Interviewer: We start with a nanobody against an acylphosphatase from Candidatus Cloacimonadota.

The target sequence is: MRTLHIIATGIVQGVCFRYFTSYNARQFGIHGYVKNLSNGDVEIIAQGETQNLQPFLEKLKLGPPAARIDDIKIEEDPEQIEYDSFEITY

The starting binder is: EVQLVESGGGLVQTGGSLRLSCTASGSISSFNDMGWYRQVPGTQYELVAGIIDYEFIVYEDSVKGRFTISRDNAKNTLYLQMNSLKPEDTGMYYCAGLSYASGKKSWGQGTQVTVSS

Modelled complex:
Amino acid sequence: MRTLHIIATGIVQGVCFRYFTSYNARQFGIHGYVKNLSNGDVEIIAQGETQNLQPFLEKLKLGPPAARIDDIKIEEDPEQIEYDSFEITY
Amino acid sequence: EVQLVESGGGLVQTGGSLRLSCTASGSISSFNDMGWYRQVPGTQYELVAGIIDYEFIVYEDSVKGRFTISRDNAKNTLYLQMNSLKPEDTGMYYCAGLSYASGKKSWGQGTQVTVSS
Repeated sequence: MRTLHIIATGIVQGVCFRYFTSYNARQFGIHGYVKNLSNGDVEIIAQGETQNLQPFLEKLKLGPPAARIDDIKIEEDPEQIEYDSFEITY
Repeated sequence: EVQLVESGGGLVQTGGSLRLSCTASGSISSFNDMGWYRQVPGTQYELVAGIIDYEFIVYEDSVKGRFTISRDNAKNTLYLQMNSLKPEDTGMYYCAGLSYASGKKSWGQGTQVTVSS
């Protein structure tokens, strides 16, 4: 099980991106959260098995119809918080 | 290439109703995700309503209970039923789609909705 800290940059707020992310996280069994940042980016914590994280990340790269994904930065999250759901946070 | 064309916009008084239609030149079933977006000139687009993966429906909070998105594959059309319209709903409304297989995103040209007070 891995926990990824993800920052998405581009046209990613107000375009259904958090809903898109939450839906796909649930479909692939990913736990964590998605949150709009004040700088216009979107932060995602994605926790799951590697085989489930891979297809989830491929969906994030597509983004919803109105989104333009300019960059996705992915790092291992150093904190070992266990998540039991996927939430949209604020 | 699949093109999207919106129709059904117009001028309506506060409290009125409109139904927007979005017709595809090809098969609408090629789009996994579809949605309606709106823009007031000088602002960014905002989501109005969306359908994710053919079936998961989302609404922007300001339109919940007033607007209904639906998809009719037999008529090859995405709809937006807008009831209890407010001046704040004024804007250019766009239909958009995403194909997961190709990664292609399509937009329509937009249809103007103007709600008078």

How does it sit?

Designer: Numbering sequentially along each chain, binder CDR1 residue D33 rests on target F20 and P65, while CDR2 covers the target helix bearing Y19 and Y23. CDR3 and framework residues Y37 and W107 meet the target loop around P65, and framework L47 makes a backbone hydrogen bond with target G14. The structures and all effects on binding come from computation, not experiment.

Interviewer: What would you expect from D33F, replacing that aspartate against target F20 and P65?

Designer: Stronger binding, probably. F33 contacts target C16 and P65. Binder Y37 and A96 also reach P65, and Q44 hydrogen-bonds to the target's Q13 backbone, although L47 and I52 leave target Y19. A ring likely suits this nonpolar patch better than a charge that needs water. This becomes the parent sequence.

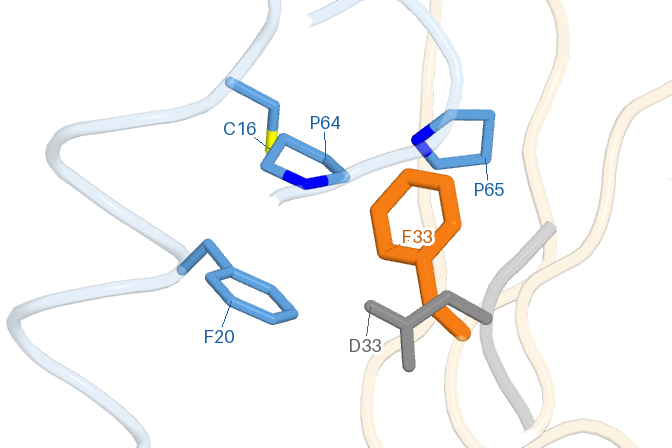
D33F near target C16, F20 and P65, with the old side chain gray, the new one orange and target residues blue. Throughout, dashed lines are the polar contacts of just the one model drawn; only those that persist from model to model count as bonds in the text.

Interviewer: Binder L98, in CDR3, now lies against target F20 and P65. What does L98E do to the predicted strength of the complex?

Designer: It weakens it greatly, and no reliable binding arrangement emerges. Burying a carboxylate between phenylalanine and proline is probably too costly. Leucine stays.

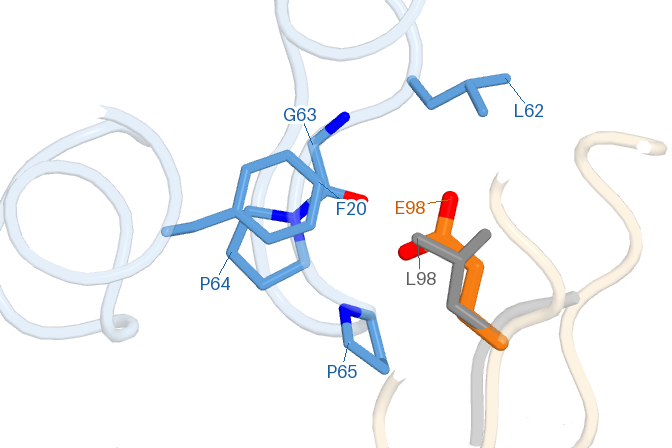
L98E laid onto the parent's pose, near target F20, L62 and P65.

Interviewer: In CDR2, I52 touches target Y23. Could I52E weaken the interaction?

Designer: Yes, it likely weakens it severely. E52 still meets Y23, and binder F33 adds target P64, so lost contacts aren't the explanation. I suspect a charge sits poorly against the aromatic surface. We keep isoleucine.

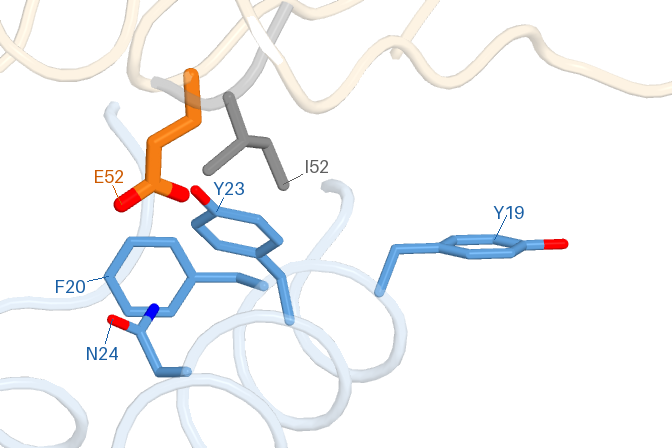
I52E near target Y19, F20 and Y23.

Interviewer: Next door, binder D53 touches target Y23 and hydrogen-bonds to it. Does D53E leave binding intact?

Designer: Yes, essentially untouched in the prediction. E53 keeps the contact without the hydrogen bond, which binder E55 now supplies, perhaps compensating. The parent sequence stands.

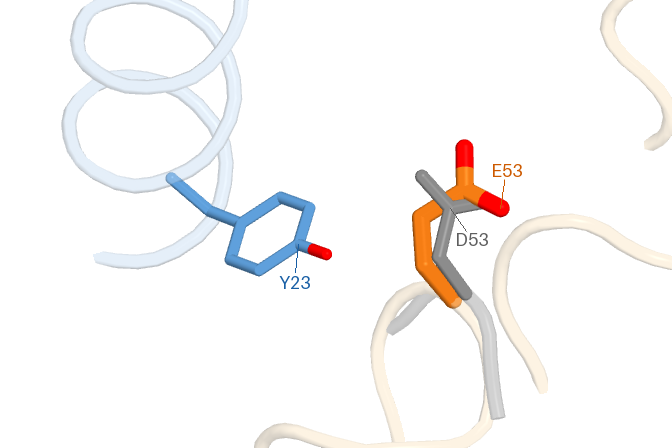
D53E beside target Y23.

Interviewer: Binder F33, A96 and L98 all touch target P65, with F33 also on C16 and L98 on F20. What do F33W, A96L and L98I together do to affinity?

Designer: They reduce predicted affinity sharply, leaving the pose uncertain. Two larger side chains and a shifted branch may crowd the proline, but I can't separate their effects. None is kept.

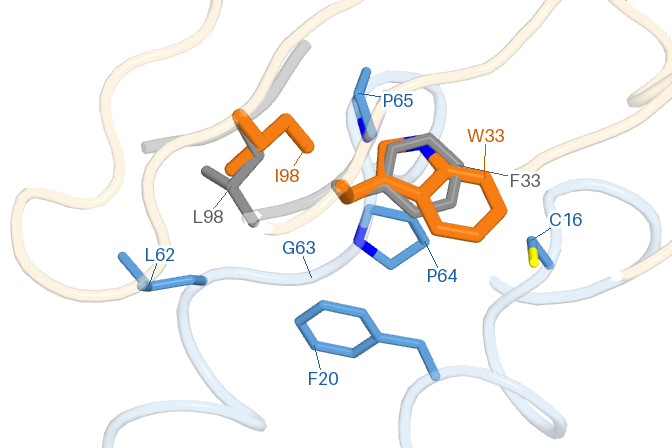
F33W and L98I laid onto the parent's pose, near target C16, F20 and P65.

Interviewer: If we introduce L98M alone, where leucine meets target F20 and P65, should the binder improve?

Designer: No, expect a decline. M98 keeps both contacts and adds target L62, but binder Y100 loses its hydrogen bond to target N24. The longer, flexible chain may unsettle its CDR3 neighbor. We retain leucine.

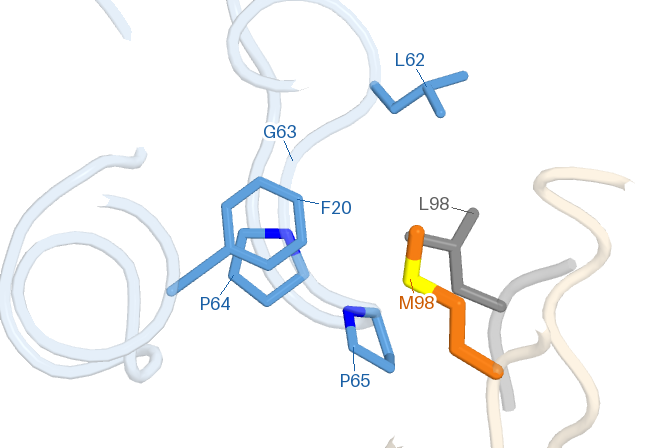
L98M near target F20, L62 and P65.

Interviewer: What would you expect from F33N, F56K and L98A? The old residues at 33 and 98 flank target P65, and F56, in CDR2, leans on target Y23.

Designer: Much weaker binding, likely, with no dependable pose. Removing three hydrophobic side chains probably strips away too much packing, though their individual shares are unknown. The parent sequence is unchanged.

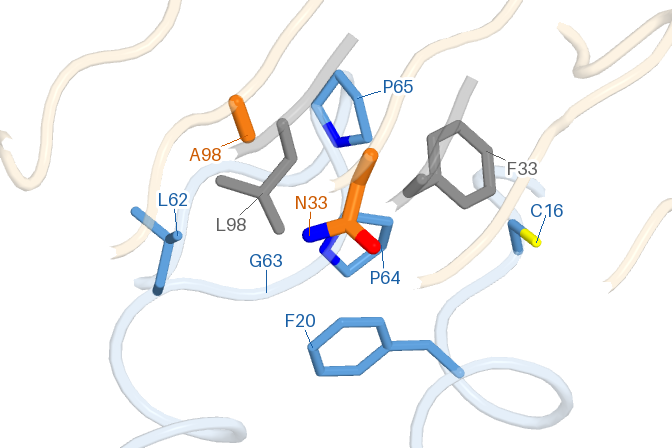
L98A and F33N near target C16, F20 and P65.

Interviewer: In CDR3, A96 touches target P65. Y100 contacts target F20 and K59 and hydrogen-bonds to N24. K105 lies on P65 and bonds to the target backbone at L62, P64 and A67. What do A96V, Y100V and K105L do to the complex?

Designer: They weaken it drastically in the model, which cannot place the binder with confidence. Valine and leucine side chains can't form those hydrogen bonds, a plausible cause, although A96V may contribute. All are dropped.

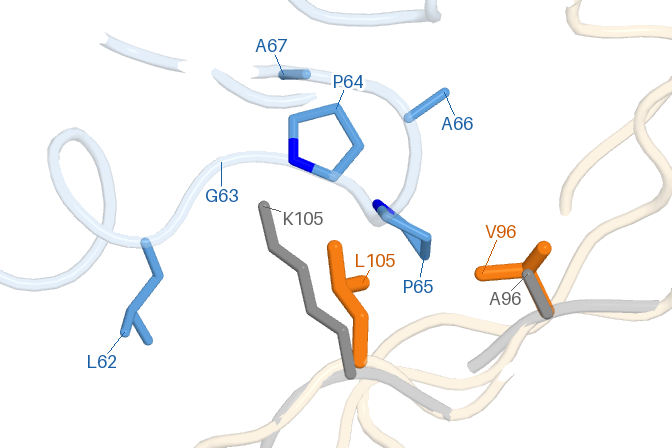
K105L and A96V laid onto the parent's pose, near target L62, P64, P65 and A67.

Interviewer: Could D53N, V58N and K105S weaken the interaction? Binder D53 bonds to target Y23, V58 in CDR2 contacts target C16 and Y19, and K105 makes those backbone bonds.

Designer: Yes, a large loss is predicted. N53 only grazes Y23, N58 keeps just Y19, and S105 touches P65 without the bonds. Binder F33 gains target P64, but Q44 loses its bond to target Q13. Serine is probably too short to stand in for lysine, though this design doesn't isolate that. We keep the parent sequence.

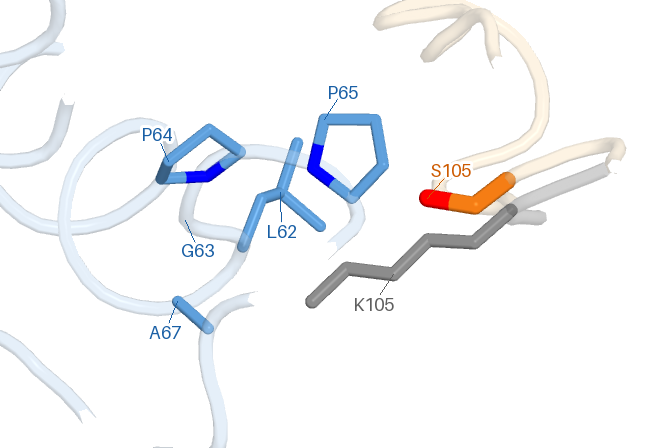
K105S near target L62, P64, P65 and A67.

Interviewer: D53G removes the side chain that touches and hydrogen-bonds to target Y23. Does it leave binding intact?

Designer: Yes, and it improves predicted binding. G53 hardly reaches Y23, while binder I52 regains target Y19. Glycine may let CDR2 settle against the helix, and the aspartate's bond may not have repaid the cost of shedding water. This is the new parent sequence.

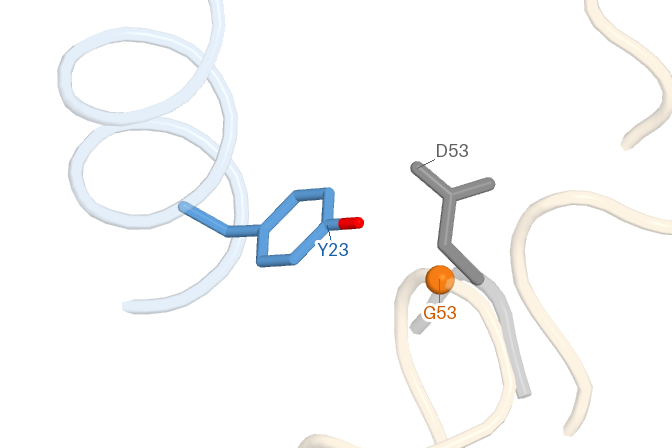
D53G beside target Y23.

Interviewer: With binder I52 now on both target Y19 and Y23, what does I52N do to affinity?

Designer: It reduces it steeply, by prediction, and the binder's placement becomes unreliable. Asparagine is uncharged, so together with I52E this suggests that the position needs hydrophobic packing. Isoleucine remains.

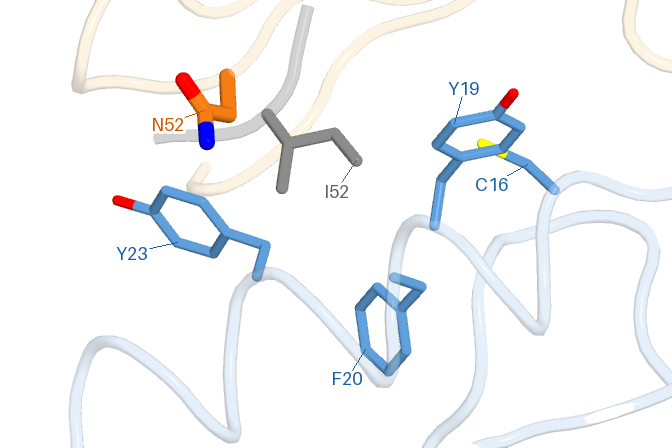
I52N laid onto the parent's pose, near target Y19, F20 and Y23.

Interviewer: Binder F56 contacts target Y19 and Y23. In CDR3, G97 just brushes target P65, and G103 just brushes target L62. With F56H, G97F and G103K, should we expect improvement?

Designer: Yes, improvement is expected. H56 keeps only Y23, binder L47 regains target Y19, and F97 and K103 remain marginal contacts. That doesn't readily explain the gain. Replacing two glycines might steady CDR3, but no single replacement can take the credit. All three enter the parent sequence.

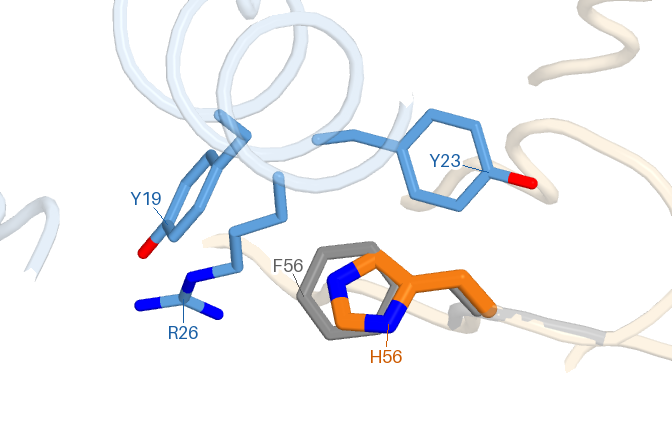
F56H near target Y19, Y23 and R26.

Interviewer: Binder L98 now touches target F20, L62 and P65. What would you expect from L98V?

Designer: Far weaker binding, likely. V98 meets target L62, P64 and P65 but misses F20. Binder Y45 gains target A66, while L47 loses target Y19. Valine seems too short to bridge helix and loop, and since methionine also scored lower, shape probably matters alongside reach. Leucine stays.

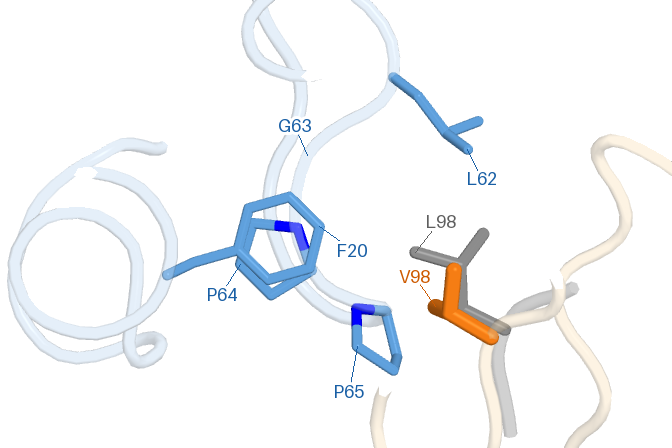
L98V near target F20, L62, P64 and P65.

Interviewer: What do G53D, Y59L and L98F do to the complex? In CDR2, G53 and Y59 only skim target Y23 and Y19, respectively, while L98 sits among target F20, L62 and P65.

Designer: They weaken it heavily in the prediction, with no convincing pose. G53D undoes an earlier gain, and phenylalanine may overfill the space at 98, but the effects are entangled. None carries forward.

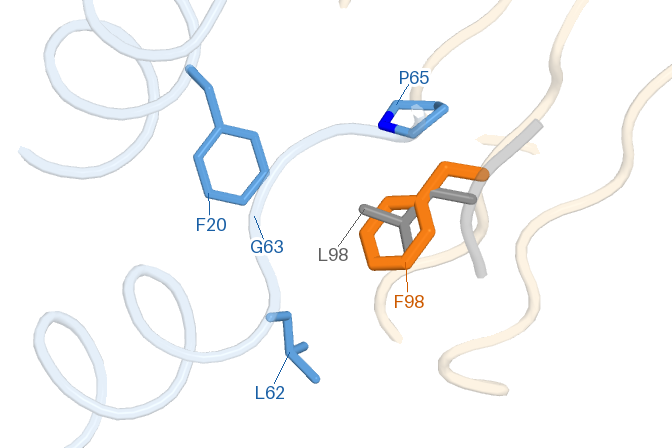
L98F near target F20, L62 and P65.

Interviewer: Could Y59L, L98M and Y100W weaken the interaction? Binder Y59 and L98 sit as just described, and Y100 contacts target F20, K59 and L62 and bonds to N24.

Designer: Yes, they likely weaken it greatly. L59 has no consistent contact, and M98 leaves F20 for the target's L62 to P65 stretch. W100 touches target F20, Y23 and K59 and makes a backbone hydrogen bond with K59, but the N24 bond disappears. Binder L47 and H56 lose target Y19 and Y23, respectively. The larger ring may shift the fit, though L98M was already unfavorable alone in an earlier parent sequence. All are set aside.

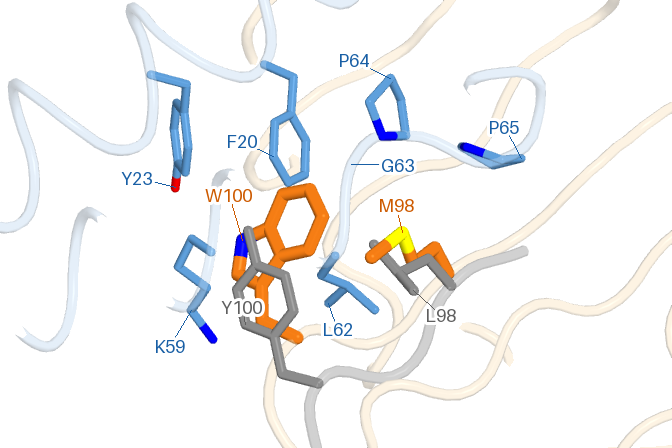
Y100W and L98M near target F20, Y23, K59 and P65.

Interviewer: Binder K103 makes only a glancing contact with target L62. Does K103F leave binding intact?

Designer: No, it's predicted to impair binding. F103 does settle against L62, but binder L47 loses target Y19. A new contact at the edge may tilt the binder at a cost elsewhere. Lysine is retained.

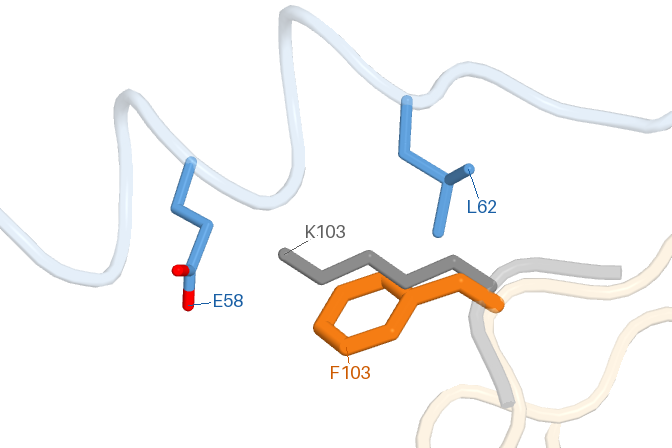
K103F near target E58 and L62.

Interviewer: Binder V58 rests on target Y19, L98 spans target F20, L62 and P65, and K105 bonds to the target backbone at L62, P64 and A67. What do V58W, L98V and K105V do to affinity?

Designer: They cut predicted affinity sharply, and no trustworthy pose remains. L98V alone causes a large decline, so it may suffice. Losing the lysine's bonds and adding bulk at 58 could compound it. The parent sequence holds.

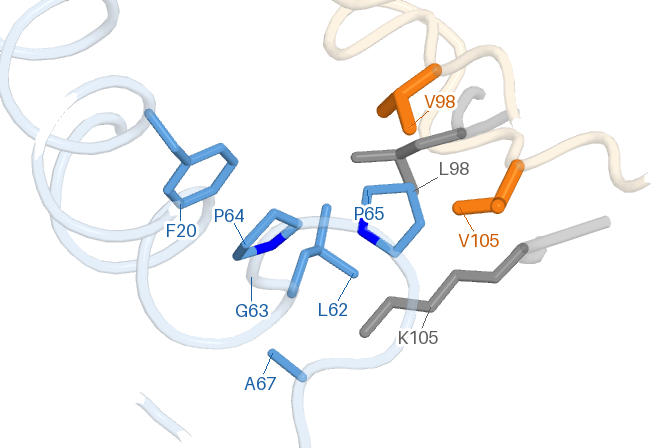
K105V and L98V laid onto the parent's pose, near target F20, L62, P65 and A67.

Interviewer: Which design comes out best overall?

Designer: The one carrying D33F, D53G, F56H, G97F and G103K. It is predicted to bind far better than the start, with a confidently modelled interface.

Its sequence is: EVQLVESGGGLVQTGGSLRLSCTASGSISSFNFMGWYRQVPGTQYELVAGIIGYEHIVYEDSVKGRFTISRDNAKNTLYLQMNSLKPEDTGMYYCAFLSYASKKKSWGQGTQVTVSS

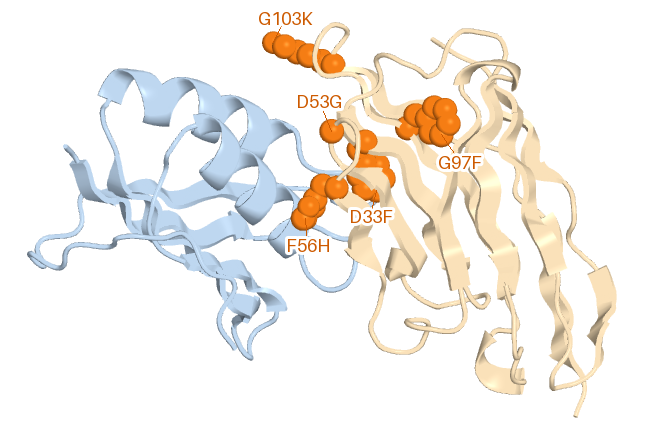
The final complex, with the target pale blue, the binder pale orange and side chains that differ from the start as orange spheres.

Interviewer: What does this target want from a binder?

Designer: The predictions favor well-fitted nonpolar side chains at the center: phenylalanine at binder position 33 against target C16 and P65, leucine at 98 among target F20, L62 and P65, and isoleucine at 52 across target Y19 and Y23. Glycine is favored at 53. H56, F97 and K103 are supported as a group.

Around that center, the favored design keeps Y100 bonded to target N24 and K105 bonded to the target loop's backbone, although neither is replaced alone. The framework contributes too: Y37, Q44 and L47 hydrogen-bond to the target backbone at V15, Q13 and G14, respectively, and W107 covers target P65 and A66.

The predictions argue against polar side chains at 52, against charge at 98 or even a modest change of shape there, and against phenylalanine at 103. An added contact can come with weaker predicted binding, so each replacement has to be judged across the whole interface.